# Nanobody variants against a bacterial four helix bundle protein

Target, a four helix bundle protein from bacteria: MAKFRFQDLLIWQRAVIVGNKLIDISEKLEEIKKFRFAEQLRGAALSVSNNIAEGSGSNSNPDFRRFLNFAHRSIFENANILLVLNLRTLVSDRDLADLLEELDVLARMISNFSKSLK

Starting nanobody, numbered sequentially along the chain: EVQLVESGGGVVQPGGSLRLSCAASGFLFKIYNMYWYRQAAGIERELIASIPFNGSTKYVDSVKGRFTISRDNSENTMYLQMNSLRAEDTGLYYCASRSGIFYLLGADDELYWGQGTLVTVSS

The two are predicted to dock like this:
């Protein structure tokens, strides 16, 4: 089966993995009727991989880098939402720590990949 | 400003126990890795225990089963429970910390150090 070129990008693969973990949290939030929080988190989670995928369709490296910057900024949005949820005891200290570490690694990888483009 | 303040050191007989504390301020404690080091006279500091913000505690072989590292994120404090103390445990004990998410925080990949607390195990 044919696949899109962005599926070969390690940054995309990792963004999907961490994104699915964030979506799992959003589903737990729905179980306790925190629907607005769940929707905000789900949107932020998808934004990372969406921007990587959209950027891979660019016809120039400067344009690709612009989308990678949006993906990078979306990682900060996810970090912010997790911190707010943790302050409200809706996300455990353990889940916060694990997800922030994954987001930290991903942010560095996106930055390095972006710098490697000429 | 980052501050790490150790306490709980003292003089104890062999076989005794001490509990060390490290009070932290000036950073988001719950996302920092925390460490205990010790330094005997004339020897370089050695890492003896670590408690990562998101992982399992680790110990050097010489303290396994006798020392327990723990942390209380609500009190911004790390602890070292030291049991079955031996003369070779004598030394200056240091608290250290490093960010677990250093890229997002813009943190340096450097350890921050406390001033140390003295533990003396003698008859």
């Amino acid at each position: 089966m044919a696949k899109f070129r962005f599926q070969d990008l390690l940054i995309w693969q990792r963004a999907v993995i961490v994104g699915n973990k964030l979506i799992d949290i959003s589903e737990k939030l729905e179980e306790i009727k925190k629907f607005r929080f769940a929707e905000q988190l789900r949107g932020a989670a998808l934004s990372v991989s969406n921007n990587i995928a959209e950027g891979s369709g660019s016809n120039s490296n400067p344009d690709f880098r612009r989308f990678l910057n949006f993906a990078h900024r979306s990682i900060f949005e996810n970090a912010n939402i997790l911190l707010v949820l943790n302050l409200r005891t809706l996300v455990s200290d353990r889940d916060l720590a694990d997800l922030l570490e994954e987001l930290d690694v991903l942010a560095r990888m996106i930055s390095n990949f972006s710098k490697s483009l000429k | 400003e980052v501050q790490l303040v150790e306490s709980g050191g003292g003089v104890v007989q062999p076989g005794g126990s001490l509990r060390l504390s490290c009070a932290a301020s000036g950073f988001l404690f719950k996302i920092y890795n925390m460490y205990w080091y010790r330094q005997a006279a004339g020897i370089e500091r050695e890492l003896i225990a670590s408690i990562p913000f998101n992982g399992s505690t680790k110990y050097v072989d010489s303290v396994k089963g006798r020392f327990t590292i723990s942390r209380d994120n609500s009190e911004n404090t790390m602890y070292l429970q030291m049991n079955s103390l031996r003369a070779e445990d004598t030394g200056l004990y240091y608290c250290a910390s490093r960010s677990g998410i250093f890229y997002l925080l813009g943190a340096d990949d450097e350890l921050y150090w406390g001033q140390g607390t003295l533990v003396t195990v003698s008859s």

All structures and binding outcomes here are computed, not measured.

## 1. I101N

Binder I101, in CDR3, lies against target L100, E101 and D104. When I101N is introduced into the starting design, the first incumbent, predicted binding is weakened. The variant has no reliable bound model. Asparagine is close to isoleucine in size but polar, so it probably makes a poorer partner for target L100. The incumbent stays.

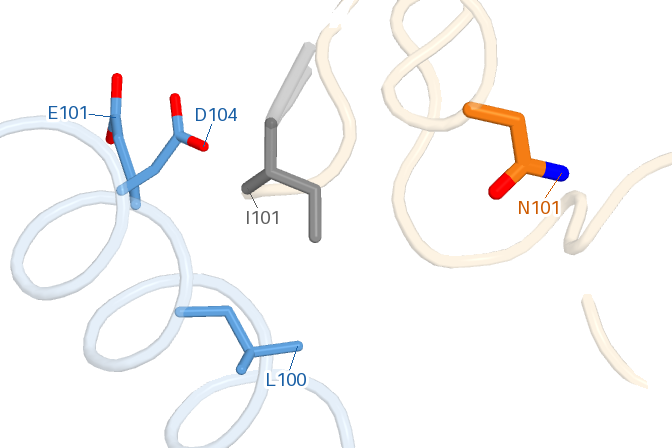
I101N overlaid on the incumbent's pose, with the old side chain gray, the new one orange and target L100, E101 and D104 blue. Throughout, dashed lines are the polar contacts of just the one model drawn; the text follows the consensus of the predictions, so the two can differ.

## 2. G100Y

Binder G100, in CDR3, has no consistent contact with the target. G100Y, compared with the incumbent, produces about equivalent predicted binding. The tyrosine rests on target E101 and binder F102 reaches target R108, while binder N54 loses target A97. These gains and losses may offset each other. The mutation is not kept.

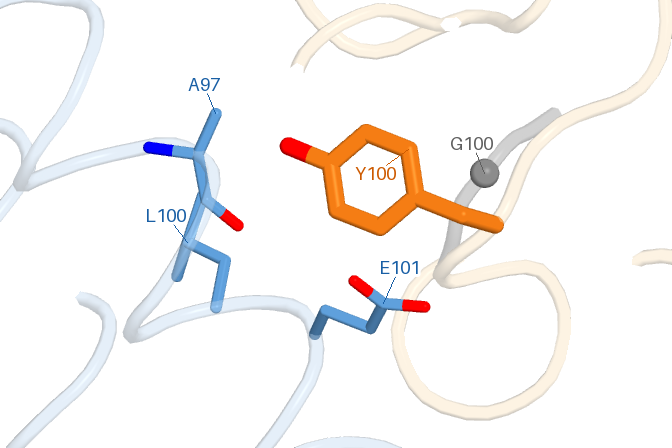
G100Y with target A97, L100 and E101.

## 3. L104F

Binder L104, in CDR3, nestles against target F76, L103 and D104, and its backbone hydrogen-bonds to that aspartate. L104F is predicted to render the binder less potent than the incumbent at binding the target. Its placement becomes uncertain, perhaps because a rigid ring fits poorly in the space leucine occupies. Leucine stays.

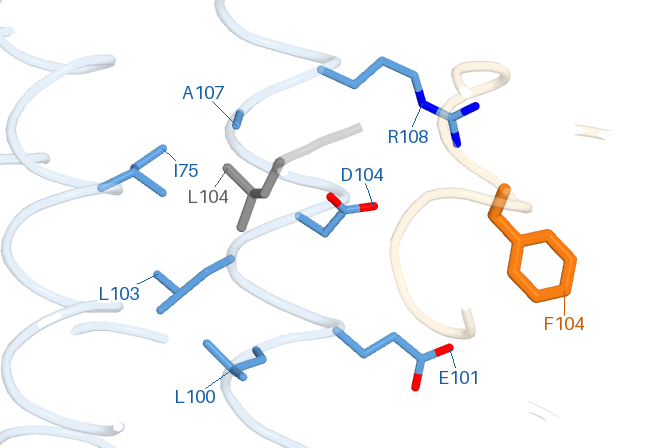
L104F overlaid on the incumbent's pose, near target I75, L100, L103, D104 and A107.

## 4. I101L

The mutation I101L moves the branch point of the CDR3 side chain that meets target L100, E101 and D104. The binder bearing it is expected to stick about as well as the incumbent. Leucine keeps those partners, binder N54 gains a hydrogen bond to target D98, and binder Y103 settles against target S111. Either aliphatic shape seems acceptable here, and the incumbent is retained.

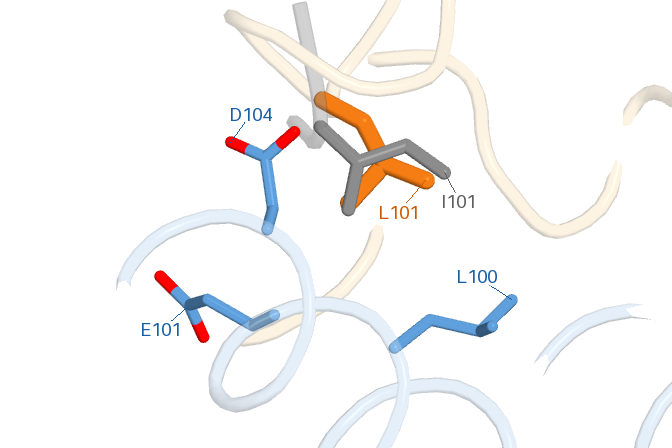
I101L with target L100, E101 and D104.

## 5. F53E

Binder F53, in CDR2, covers target A97 and E101. When F53E is introduced, modelled binding is weakened relative to the incumbent, and no dependable pose emerges. A likely cause is the exchange of a nonpolar surface for a negative charge beside target E101. The mutation is dropped.

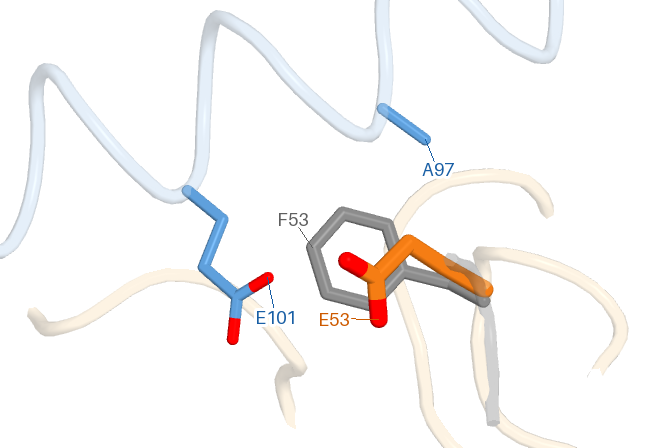
F53E overlaid on the incumbent's pose, beside target A97 and E101.

## 6. F53L

F53L replaces the same ring over target A97 and E101 with a smaller aliphatic group. Compared with the incumbent, it produces tighter predicted binding. Leucine keeps both partners, while binder F102 gains contact with target R108 and binder N54 loses target A97. Leucine may fit more comfortably, though the contacts alone do not explain the gain. This variant becomes the incumbent.

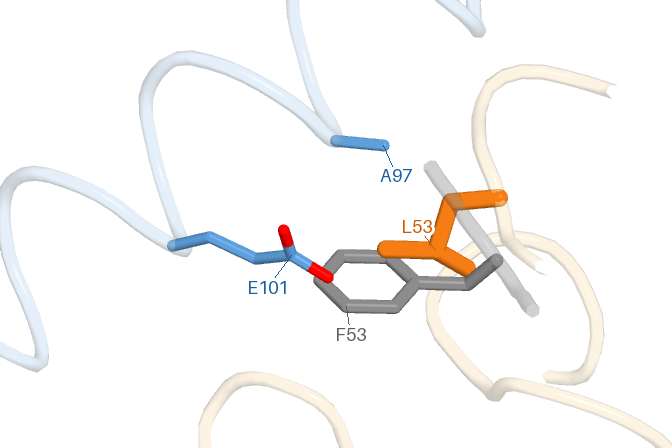
F53L with target A97 and E101.

## 7. I101H

In the new incumbent, binder I101 touches target L100 and D104. I101H is predicted to render the binder far less potent at binding the target. The complex cannot be modelled with confidence. As with asparagine, a polar group probably suits the surface around target L100 poorly, and the ring may also crowd it. Isoleucine stays.

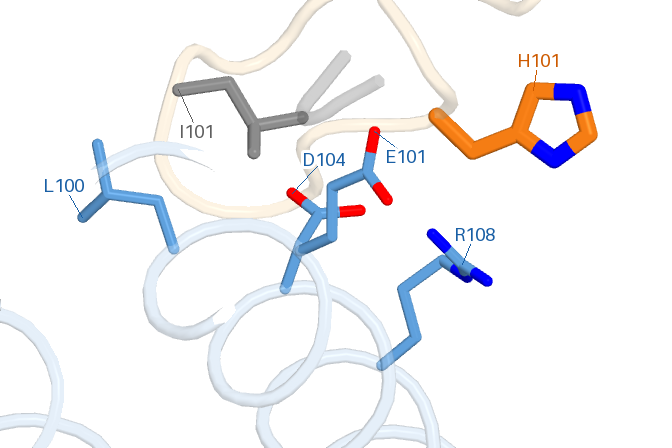
I101H overlaid on the incumbent's pose, with target L100, E101, D104 and R108.

## 8. Y103G

Binder Y103, in CDR3, lies across target H72, A107 and R108, hydrogen-bonding to H72 and, through its backbone, to target D104. The binder bearing Y103G is expected to stick far worse than the incumbent. No bound arrangement is well supported. Glycine removes the whole side chain and may also loosen the backbone that engages the aspartate. The mutation is discarded.

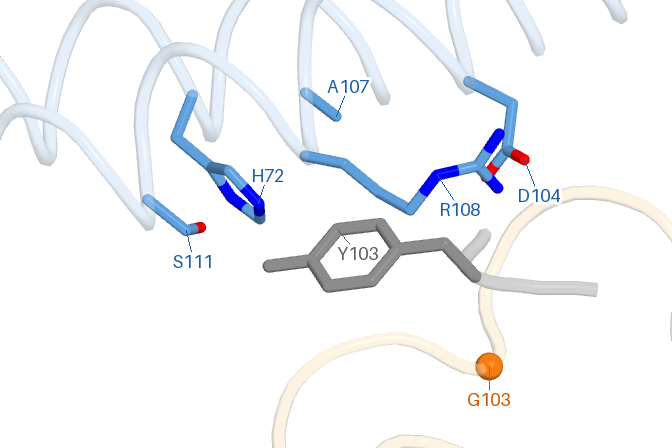
Y103G overlaid on the site formed by target H72, D104, A107, R108 and S111.

## 9. F102P

Binder F102, in CDR3, leans on target R108. When F102P is introduced into the incumbent, predicted binding is improved. Proline only grazes target D104, but neighbouring binder Y103 now rests against target S111. With so little direct contact, proline may help by holding the loop in a favorable shape. The incumbent now carries F53L/F102P.

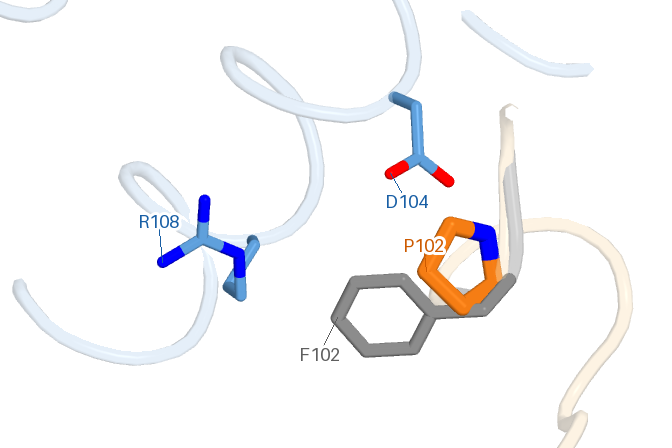
F102P with target D104 and R108.

## 10. Y103H

Binder Y103 now contacts target H72, A107, R108 and S111, with hydrogen bonds to H72 and S111 and a backbone bond to target D104. Y103H, compared with the incumbent, produces looser computed binding. Histidine keeps the bonds to H72 and D104 and still meets A107 and R108, but loses S111 and the packing against H72. It seems too short to span the patch. Tyrosine stays.

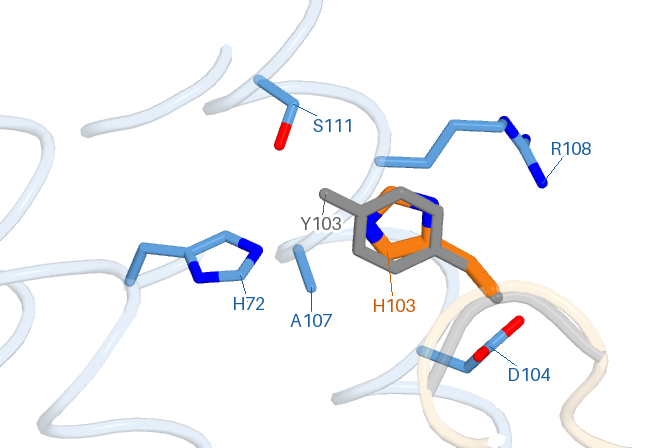
Y103H with target H72, D104, A107, R108 and S111.

## 11. I101N

In the F53L/F102P background, binder I101 sits against target L100, E101 and D104. I101N is predicted to make the nanobody a far weaker binder than the incumbent. Its position on the target is again unresolved, which suggests that the preference for a nonpolar side chain persists beside the new proline. The incumbent is unchanged.

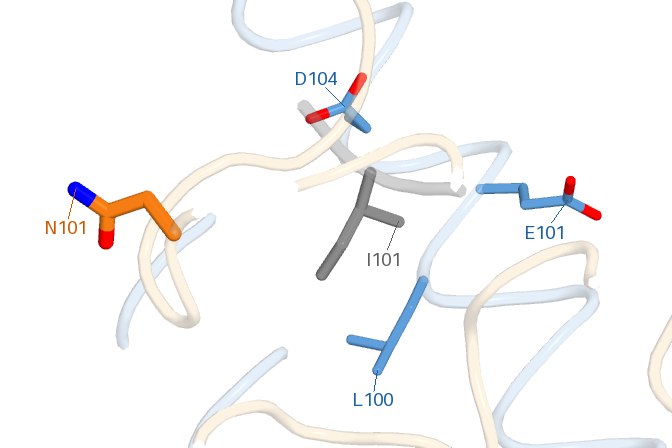
I101N overlaid on the incumbent's pose, with target L100, E101 and D104.

## 12. L104V

L104V shortens the CDR3 residue that contacts target F76, L103 and D104. The binder bearing it is expected to stick far worse than the incumbent, and yields no trustworthy pose. Valine probably cannot reach as far toward the target's hydrophobic residues, and branching next to the backbone may disturb the hydrogen bond to target D104. Leucine is retained.

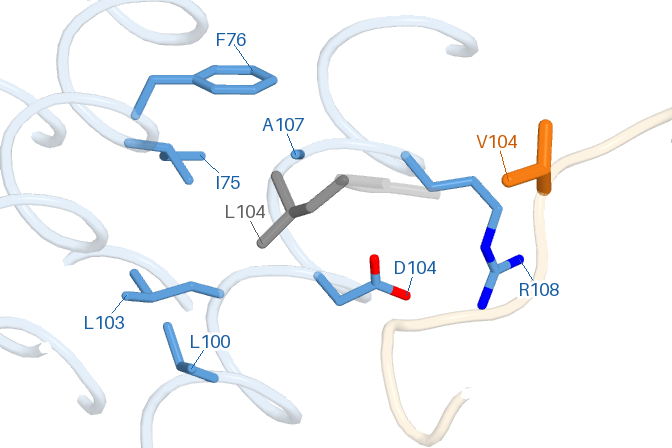
L104V overlaid on the incumbent's pose, near target I75, F76, L103 and D104.

## 13. I31H

Binder I31, in CDR1, only brushes target L100. When I31H is introduced into the incumbent, predicted binding is greatly weakened, and the binding geometry becomes uncertain. So slight a contact does not explain so large an effect. Isoleucine may support the binder's loops or shelter the nearby target leucines from water. The mutation is dropped.

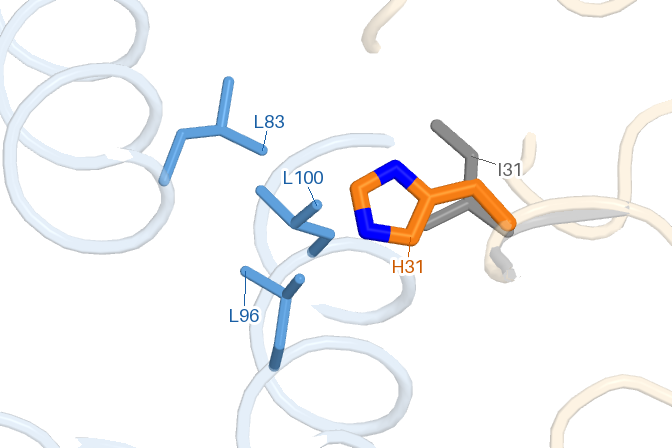
I31H overlaid on the incumbent's pose, with target L83, L96 and L100.

## 14. L104I

L104I keeps the size but alters the branching of the binder residue against target F76, L103 and D104. Compared with the incumbent, it produces looser predicted binding. All those contacts survive, as does the backbone hydrogen bond, so they do not account for the loss. Taken with phenylalanine and valine, the result suggests a site sensitive to exact shape. Leucine stays.

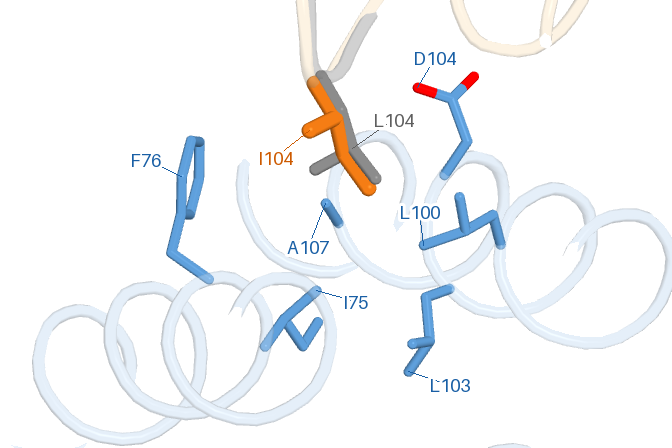
L104I with target I75, F76, L100, L103, D104 and A107.

## 15. L53K

Binder L53, in CDR2, rests on target A97 and E101. L53K is predicted to render the binder far less potent than the incumbent at binding the target. No convincing complex results, despite the acidic target residues nearby. Since glutamate also fared poorly, the position seems to prefer a nonpolar group to either charge. The incumbent stands.

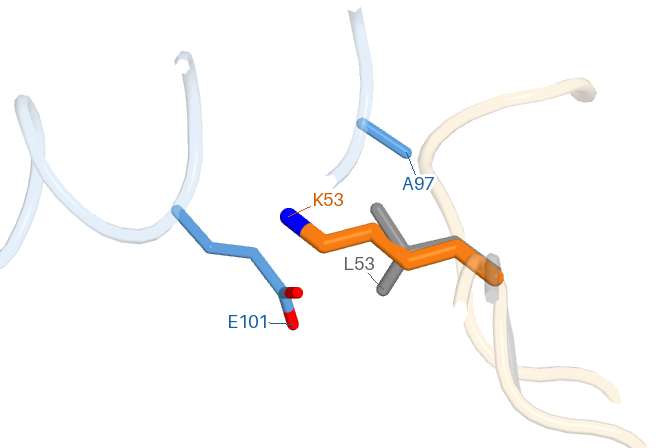
L53K overlaid on the incumbent's pose, beside target A97 and E101.

## 16. I31R

I31R puts a long, charged side chain in CDR1, where isoleucine makes marginal contact with target L100. The binder bearing it is expected to stick far worse than the incumbent. It cannot be placed reliably, so the cause is unclear, but arginine and histidine may both be too polar for these leucine-rich surroundings. Isoleucine is retained.

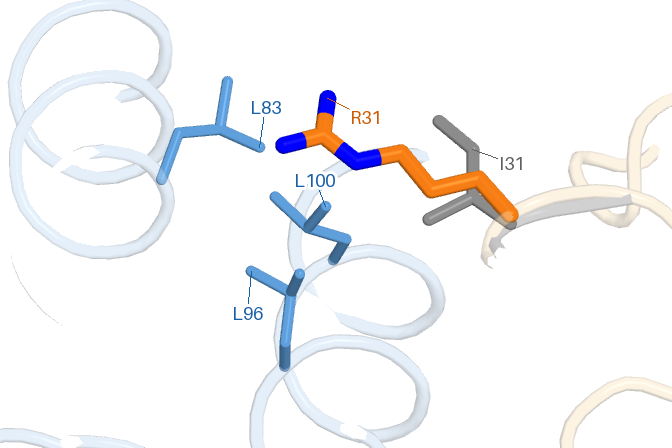
I31R overlaid on the incumbent's pose, with target L83, L96 and L100.

## 17. L53R

L53R replaces the CDR2 leucine lying on target A97 and E101. When it is introduced into the incumbent, modelled binding is weakened. Arginine keeps both contacts and forms salt bridges with target D98 and E101. Binder I31 also reaches target A97, while framework N73 loses its hydrogen bond to target D93. The salt bridges may only partly repay the cost of drawing a charge out of water here. Leucine stays.

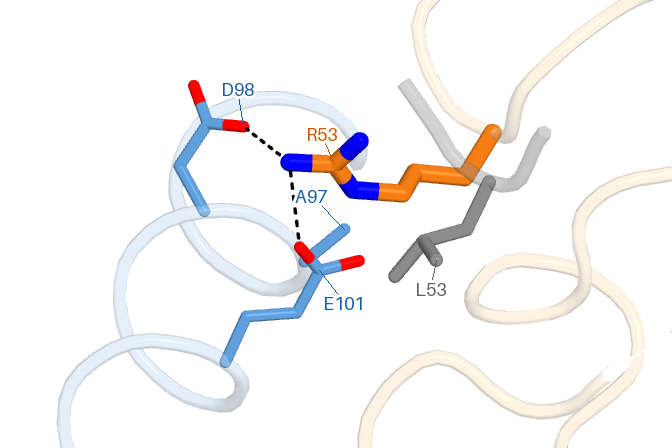
L53R with target A97, D98 and E101.

## 18. P52R

Binder P52, in CDR2, makes no persistent contact with the target. P52R, compared with the incumbent, produces tighter predicted binding. Arginine forms a salt bridge with target E101. The likely advantage over arginine at position 53 is that the charge pair is added while binder L53 still covers target A97 and E101. The mutation is carried forward.

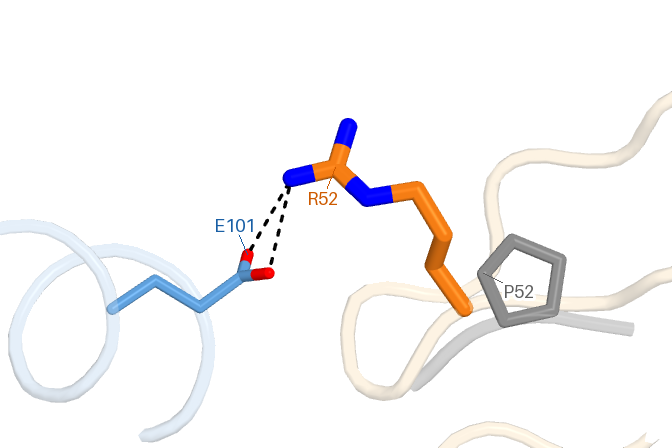
P52R with target E101.

## The resulting design

The best design overall carries P52R/F53L/F102P and is predicted to bind far better than the start, with a confidently modelled interface.

Final sequence: EVQLVESGGGVVQPGGSLRLSCAASGFLFKIYNMYWYRQAAGIERELIASIRLNGSTKYVDSVKGRFTISRDNSENTMYLQMNSLRAEDTGLYYCASRSGIPYLLGADDELYWGQGTLVTVSS

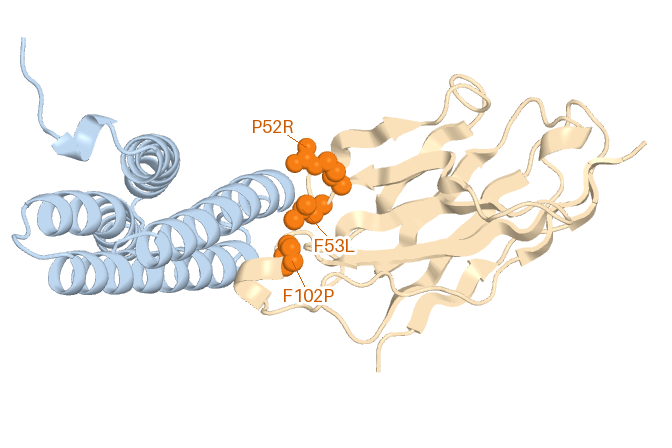
The whole final complex, with the target pale blue, the binder pale orange and the side chains of P52R/F53L/F102P as orange spheres.

## What this target wants from a binder

The predictions favor a CDR3 that lays well-fitted side chains on the target's helices while its backbone hydrogen-bonds to target D104. Binder position 101 takes isoleucine or leucine against target L100. Position 103 favors tyrosine, which spans target H72 to S111, and position 104 favors leucine against target F76 and L103. Proline is preferred to phenylalanine at binder position 102, possibly for loop shape.

In CDR2, the favored pairing is leucine at 53, over target A97 and E101, with arginine at 52 supplying the salt bridge. In CDR1, isoleucine is favored at 31 despite its slight contact. The final model also has binder K30 engaging target N86, D93 and L96, binder N54 bonding to target D98, and binder N73 bonding to target D93, although no variant tests these positions.

The predictions argue against the polar or charged replacements tried at binder positions 31, 53 and 101, smaller residues at 103, and phenylalanine, valine or even isoleucine at 104. Positive charge appears to help on this acidic surface when it is added beside a nonpolar contact and leaves that contact intact.